Fitting a helical minibinder to the small subunit of molybdopterin converting factor

How do you cover a surface that is greasy and polar at once? The site on this target, the small subunit of molybdopterin converting factor from Bacillota, mixes aromatic rings with arginines, hydroxyl groups and exposed loop backbone. Burying the rings is generally favorable, but polar groups that lose their water need new partners.

The target sequence is: MQVEVRVYCGLESFIPGTKFGQAIPVEITENFTGRMLLEKLNIPEKMAFSFMVNGVHKGFDVVLADGDRVSIFPPVGGG

The starting minibinder, 71 residues long, is: GLSPAEVRRKLAMVRDYVQDMRDLMRELGRRHPVMVRRVRRAFIRDLKRAFGGPPEIRDHPEYKSRLRQVQ

Computed backbone of the complex, before any changes:
Amino acid sequence: MQVEVRVYCGLESFIPGTKFGQAIPVEITENFTGRMLLEKLNIPEKMAFSFMVNGVHKGFDVVLADGDRVSIFPPVGGG
Amino acid sequence: GLSPAEVRRKLAMVRDYVQDMRDLMRELGRRHPVMVRRVRRAFIRDLKRAFGGPPEIRDHPEYKSRLRQVQ
């Protein structure tokens, strides 16, 4: 199973080889949460100001499904 | 300059970012309306830094249209 992840506005620095808004395929398993995704990507939870699944803001306990589109924005600060 | 394939890829990334930004701004506008202007300004700045340098993107009609959608 896979999800497609996009990170924005400096969060790419947590993921080697990733560019601003690049679609990143991420392997997941059953009962895979948003929190587990952030851990896998090495993104601190405090840096995920907006965690969006299929265009909808979700909490970190959301269970991700195969083919989900995930988008993550950081806290606003510094340009 | 950028190849046509690179332009298409970057414009697709611009499209995706603008859509996600609009969804976020809609959510933020309901819950934290005082913050919306500051957050929008910051994300527009980051959009321009990430994509708006090359003239093949900056001057492209689709880029300009997407930028208008969030201003």

All structures and outcomes here are computed predictions, not laboratory measurements. At the start, the binder's first helix lies across the target's strands, while its second meets the target's Phe73 and the loop residues Cys9, Phe20 and Val76. Each trial applies changes chosen by a script to the current lead, the best design so far.

The first trial combines E27D, R31M and V39I. In the first helix, Glu27 rests against the target's His57 and Arg31 grazes it, while Val39 in the second helix touches the target's Val76. Predicted affinity rises, and all three changes are carried forward. Asp27 adds a hydrogen bond to the His57 backbone, Met31 has no lasting contact, and Ile39 reaches the target's Phe49 as well as Val76. The hydrogen bond or the extra nonpolar coverage could be responsible, but their effects cannot be separated.

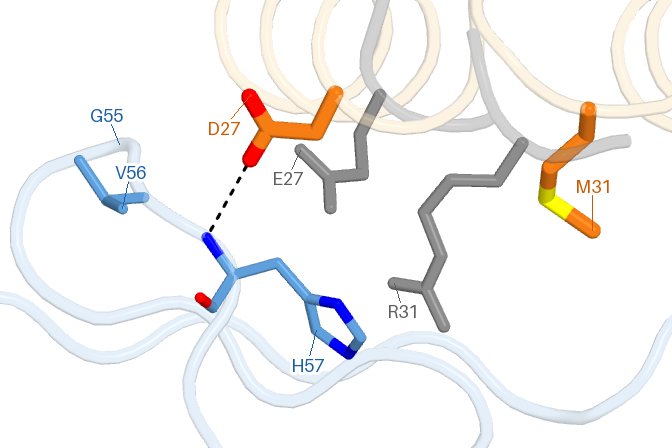
E27D and R31M beside the target's Gly55, Val56 and His57, with old side chains in gray, new ones in orange and target residues in blue. Each close-up shows one of several predicted models, with close polar atoms joined by dashes; the text follows the consensus of the predictions, so the two can differ.

D23G removes a first-helix side chain that sits against the target's Gly55. The result is a much poorer predicted binder. Gly23 only brushes the target's Met52 and Gly55, the binder's Asp20 stops packing against the target's Tyr8, and Asp27 loses its new hydrogen bond. Glycine gives up a charge and tends to loosen helices, either of which might unsettle its neighbors.

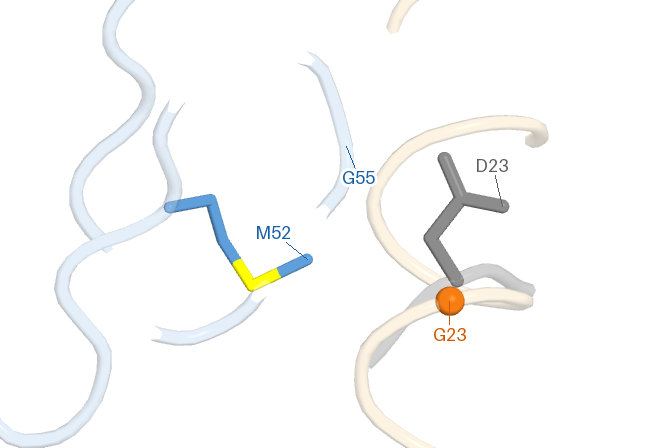
D23G with the target's Met52 and Gly55.

M13E replaces a first-helix methionine that skims the target's Phe20, Gly21 and Gln22. Predicted affinity falls. Glu13 does form a salt bridge with the target's Lys19, but an exposed ion pair often earns little, and a neutral side chain may suit this loop better.

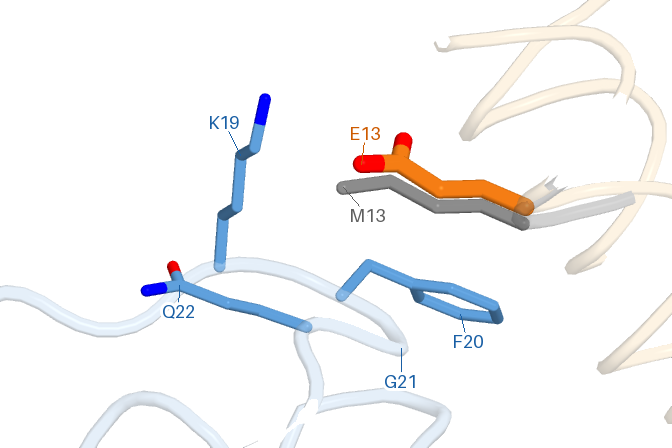
M13E with the target's Lys19, Phe20, Gly21 and Gln22.

D20E lengthens an acid in the first helix by one carbon. Asp20 hydrogen bonds to the target's Tyr8 and Ser71, lies against Phe73 and forms a salt bridge with Arg69. Predicted affinity falls sharply, and the binder can no longer be placed reliably on the target. Since the charge is unchanged, the likely problem is reach: glutamate may overshoot these polar partners.

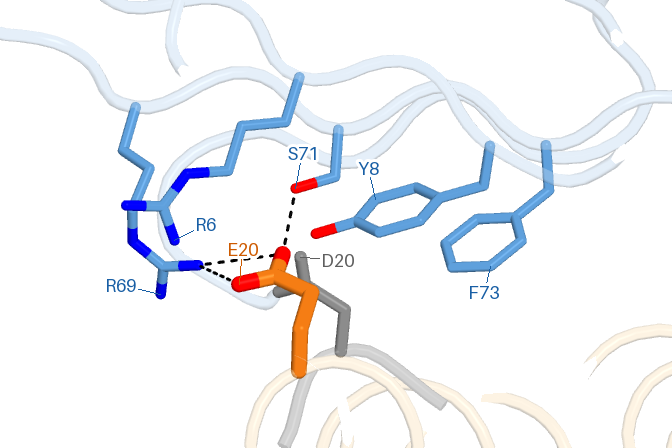
D20E among the target's Arg6, Tyr8, Arg69, Ser71 and Phe73.

In the second helix, F43H alters a ring that contacts the target's Cys9, Phe73 and Val76. This variant is a far poorer predicted binder. His43 retains only Phe73, the binder's Leu28 and Ile39 come away from the target's Phe49, and Leu24 leaves the target's Ser50. A smaller, more polar ring probably fills this nonpolar space poorly.

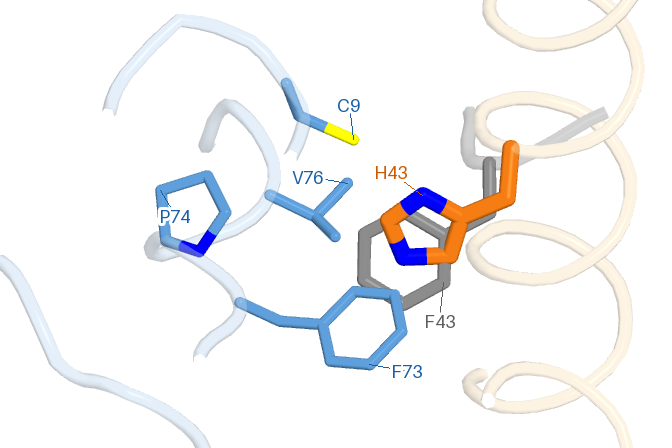
F43H with the target's Cys9, Phe73, Pro74 and Val76.

D16P, D20E and A50I arrive together. Asp16 forms a salt bridge with the target's Arg6, Asp20 holds its polar network, and Ala50 in the second helix touches the target's Phe20. Predicted affinity falls steeply, leaving no dependable model of the complex. D20E did as much alone, so the other changes cannot be judged, although proline generally disrupts a helix.

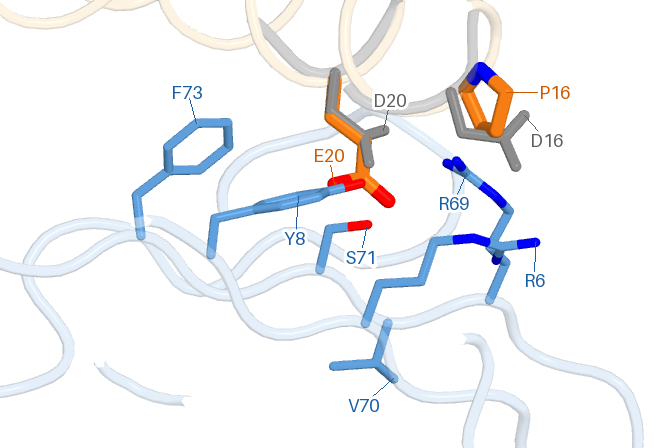
D20E and D16P laid onto the earlier pose, with target residues including Arg6, Tyr8, Arg69 and Ser71.

D20S puts a small, neutral hydroxyl where the aspartate meets the target's Tyr8, Ser71, Arg69 and Phe73. It makes a much poorer predicted binder, again with an uncertain placement. Serine can hydrogen bond but lacks the charge, while glutamate has the charge at a different length. The site appears to need both the carboxylate and its short stem.

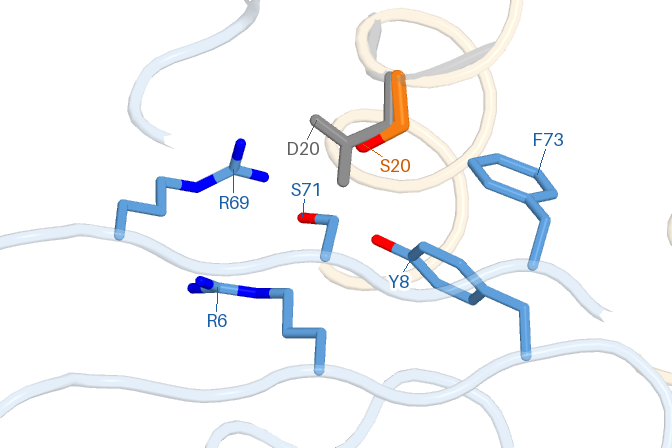
D20S laid onto the earlier pose, with the target's Arg6, Tyr8, Arg69, Ser71 and Phe73.

L28Q, late in the first helix, replaces a leucine that leans on the target's Phe49. Predicted affinity rises, and this becomes the current lead. Gln28 has no persistent target contact in this model. Farther along the interface, the binder's Tyr17 trades the target's Cys9 for Arg6 and Gly21, hydrogen bonding to the latter's backbone, and the binder's Asp16 loses its salt bridge to Arg6. The helix may settle differently, but the contacts do not clearly explain the gain.

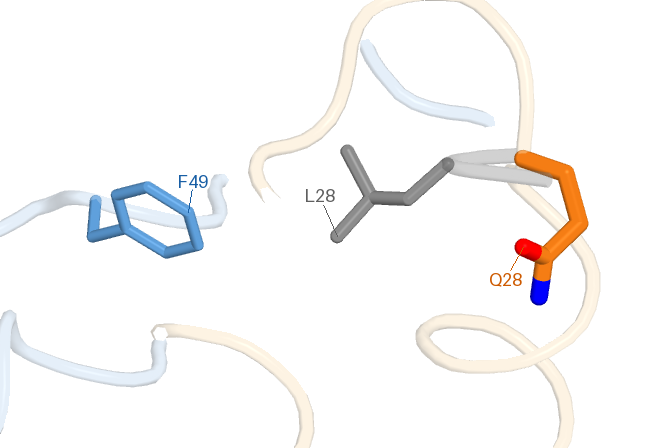
L28Q with the target's Phe49.

I39T changes the isoleucine nestled among the target's Phe49, Phe73 and Val76. The fall in predicted affinity is large. Thr39 touches only Val76, the binder shifts, and the recent rearrangement of its Asp16 and Tyr17 reverses. Threonine is close in size to the original valine, so its hydroxyl may be as much of a problem in this oily patch as its shorter reach.

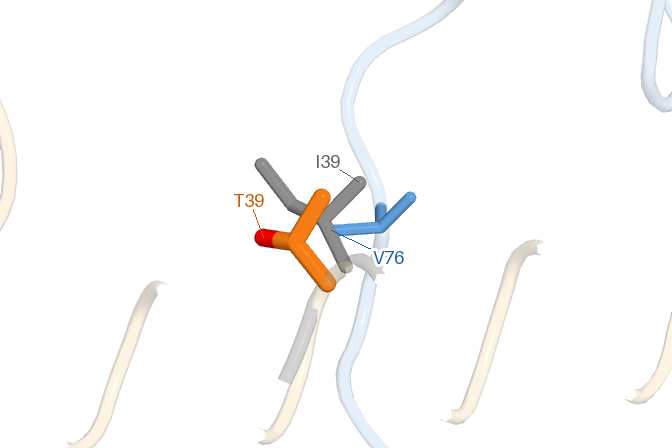
I39T with the target's Val76, the old binder laid onto the new pose.

D23Q swaps the aspartate, now against the target's Met52 and Gly55, for a longer, neutral amide. This is a far poorer predicted binder. Gln23 keeps Met52 but loses Gly55, and the binder's Asp16 and Tyr17 again revert to their earlier partners. With glycine and glutamine both costly, a short acid seems preferred, perhaps because the target's Arg69 is nearby.

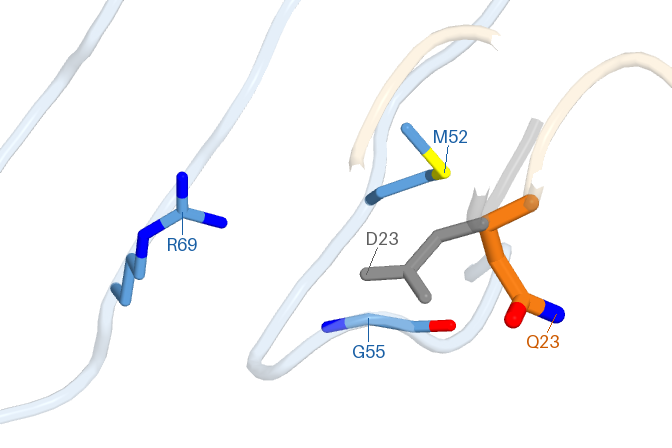
D23Q with the target's Met52, Gly55 and Arg69.

Y17A cuts a first-helix tyrosine down to a methyl group. Tyr17 contacts the target's Arg6, Tyr8, Phe20 and Gly21, and hydrogen bonds to the backbone of Gly21 and Gln22. The variant is a better predicted binder and takes over as the current lead. Ala17 still touches Tyr8 and Phe20. The target's Arg6 now pairs with the binder's Asp16 instead of Asp20, and the binder's Arg38 reaches the target's Gly77. The ring may have been crowding Arg6, and alanine also favors a helix. A side chain with many contacts is not necessarily earning its place.

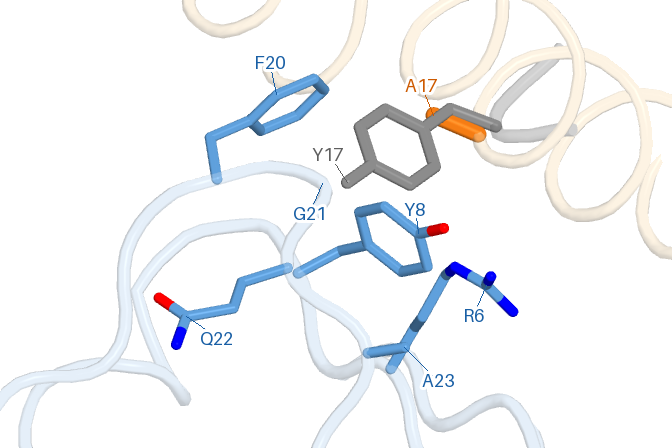
Y17A with target residues including Arg6, Tyr8, Phe20, Gly21 and Gln22.

M35Q, early in the second helix, replaces a methionine lying on the target's Phe49, Pro75 and Val76. Predicted affinity is about the same, so the change is not kept. Gln35 stays on Phe49 and hydrogen bonds to the Val76 backbone, while the binder's His32 leaves Phe49. The new bond may roughly repay the lost packing.

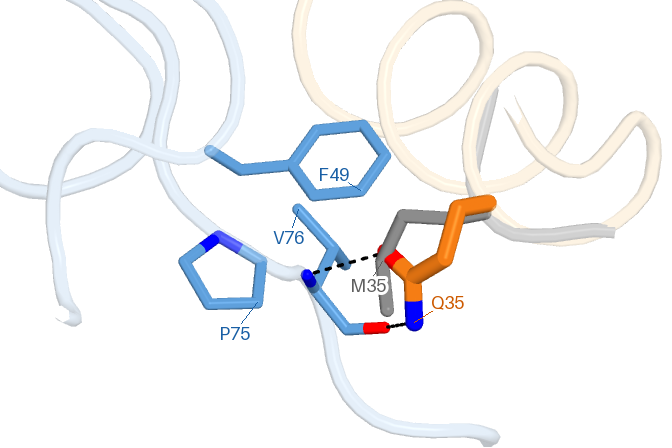
M35Q with the target's Phe49, Pro75 and Val76.

P4E alters the start of the first helix, where proline makes no regular contact with the target. Predicted affinity hardly moves, and proline stays. Glu4 finds no partner either, as expected this far from the interface.

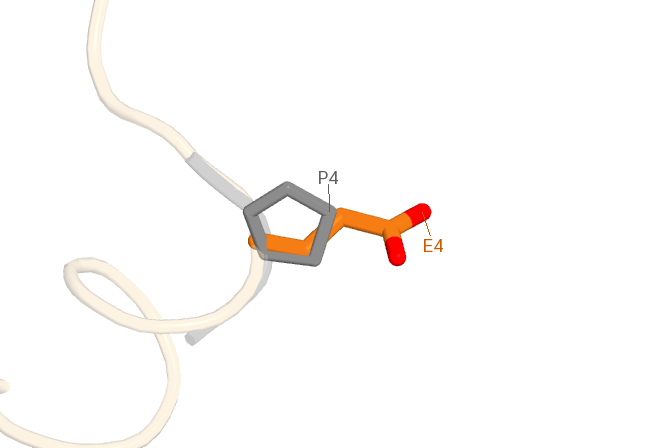
P4E, with no target residue close enough to be drawn.

F51I exchanges a second-helix ring that touches the target's Phe20 for a branched side chain. The result is a comparable predicted binder and is set aside. Ile51 loses the contact, and the binder's His32 loses the target's Phe49, but the binder's Met13 now rests on Phe20, which may compensate.

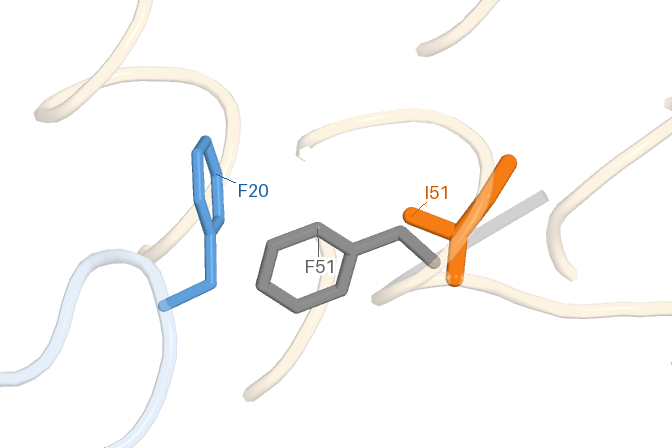
F51I with the target's Phe20.

L24T places a smaller, polar residue where a first-helix leucine meets the target's Phe73. Predicted affinity holds roughly steady, and leucine remains. Thr24 keeps Phe73 and hydrogen bonds to the target's Ser50, while other packing contacts come and go. Unlike threonine at binder position 39, this one finds a partner for its hydroxyl, which may be why it is tolerated.

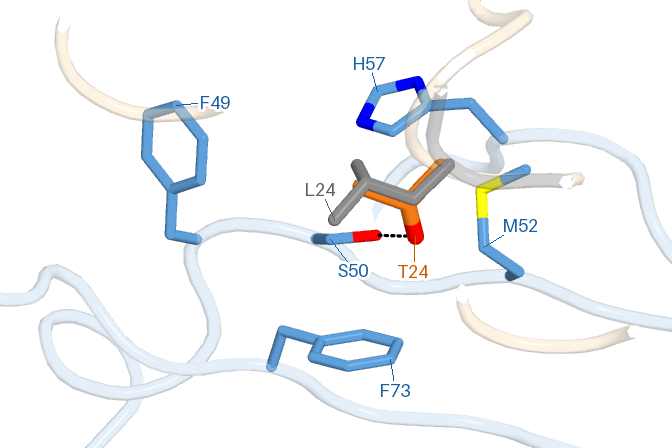
L24T with the target's Phe49, Ser50, Met52, His57 and Phe73.

D46E extends a second-helix acid that touches the target's Phe20 and sits near its negatively charged Glu12. There is little difference in predicted affinity, and the current lead stands. Glu46 gains packing and a backbone hydrogen bond at the target's Cys9, but the binder's Ala42 loses Cys9 and its Ala17 loses Phe20. These probably cancel, and the like charges remain close.

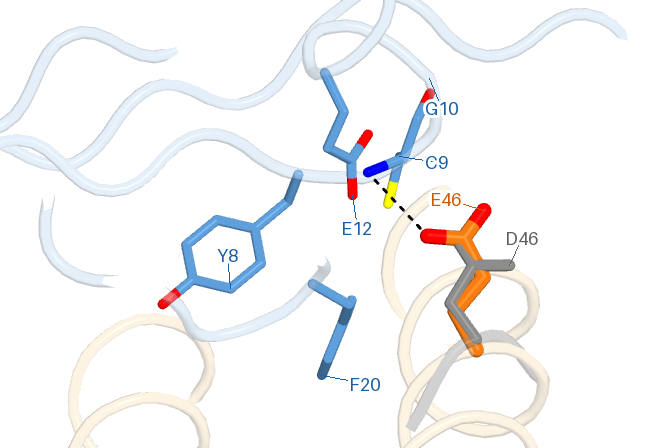
D46E with the target's Tyr8, Cys9, Gly10, Glu12 and Phe20.

The next trial combines D20P, L24D and F43M. Asp20 engages the target's Tyr8, Arg69, Ser71 and Phe73, Leu24 also touches Phe73, and Phe43 now lies against the target's Tyr8 and Phe20. Predicted affinity falls a long way, and no reliable arrangement emerges. Losing Asp20 could be enough, judging by earlier trials, though a proline within the helix and a charge beside Phe73 may add to the cost.

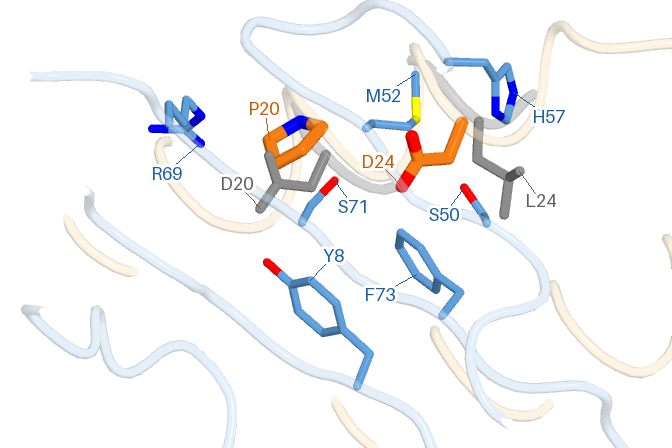
L24D and D20P laid onto the earlier pose, with target residues including Tyr8, Ser50, Arg69 and Phe73.

D16E lengthens an acid that now forms salt bridges with the target's Arg6 and Arg69. The variant is about as good a predicted binder and is not adopted. Glu16 lies against both arginines but keeps only the bridge to Arg69. Their flexibility may let this position accept an extra carbon where position 20 does not.

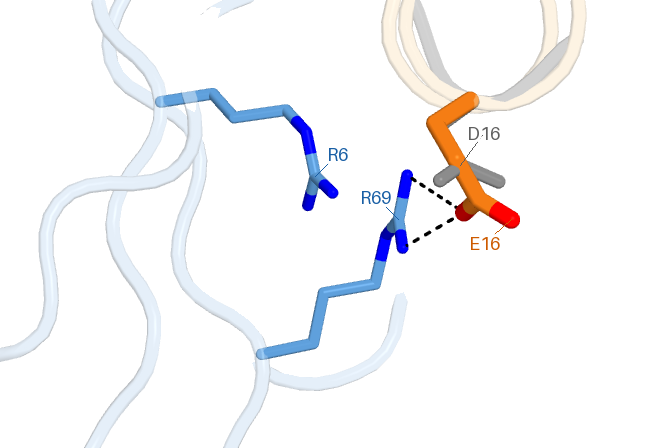
D16E with the target's Arg6 and Arg69.

D27E restores the starting glutamate in place of an aspartate that by now has no stable target contact. Predicted affinity rises, and the change is kept. Glu27 lies against the target's Met52 and Val56 and hydrogen bonds to the His57 backbone. Its length probably spans a gap that aspartate no longer can. The first trial's gain may therefore have come from its other changes, or the preferred length may have shifted as the design changed.

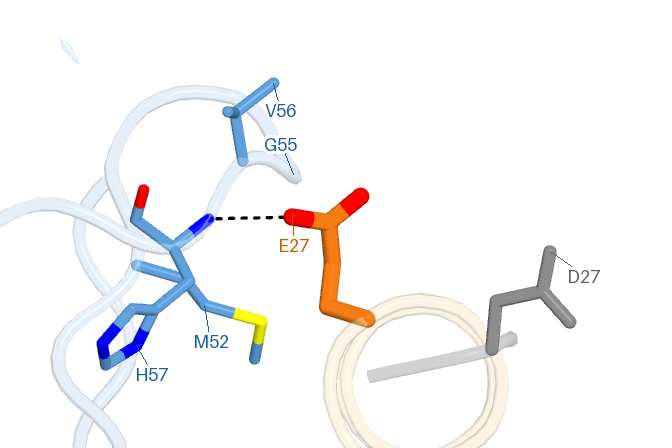
D27E with the target's Met52, Gly55, Val56 and His57, the old binder laid onto the new pose.

That variant is the best design overall: GLSPAEVRRKLAMVRDAVQDMRDLMREQGRMHPVMVRRIRRAFIRDLKRAFGGPPEIRDHPEYKSRLRQVQ

It differs from the start by Y17A, L28Q, R31M and V39I, and is a much better predicted binder with a confidently modelled interface. In this model, its Gln28 touches the target's Phe49 and hydrogen bonds to His57, and its Asp23 forms a salt bridge with the target's Arg69, offering possible reasons for the preferences at both positions.

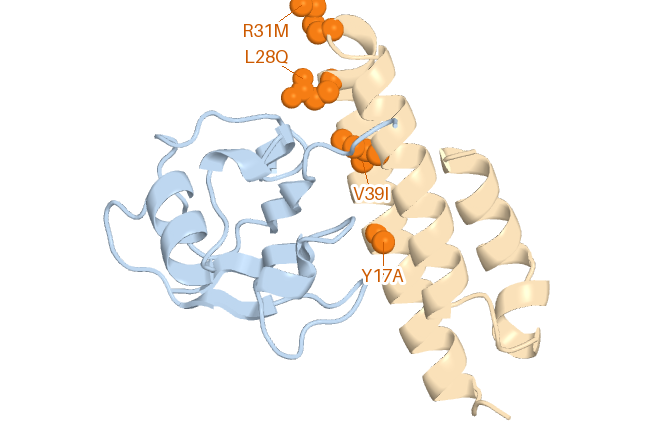
The final complex, with the target in pale blue, the binder in pale orange and side chains that differ from the start as orange spheres.

For this target, the predictions favor a binder with short acids at the center and nonpolar packing alongside. Asp20 has the strongest support, facing the target's Tyr8, Ser71 and Arg69, with Asp23 a helical turn away. The second helix does best with hydrophobic side chains: Ile39 against the target's Phe49, Phe73 and Val76, and Phe43 among its aromatic rings. Around these anchors, the favored binder has a small alanine at 17, glutamine at 28, methionine rather than glutamate at 13, and a glutamate at 27 that reaches the target's backbone. Binder positions 4, 16, 24, 35, 46 and 51 each tolerate the single change tried. The things to avoid are lengthening or neutralizing Asp20, giving up the acid at 23, and putting polar side chains at 39 or 43.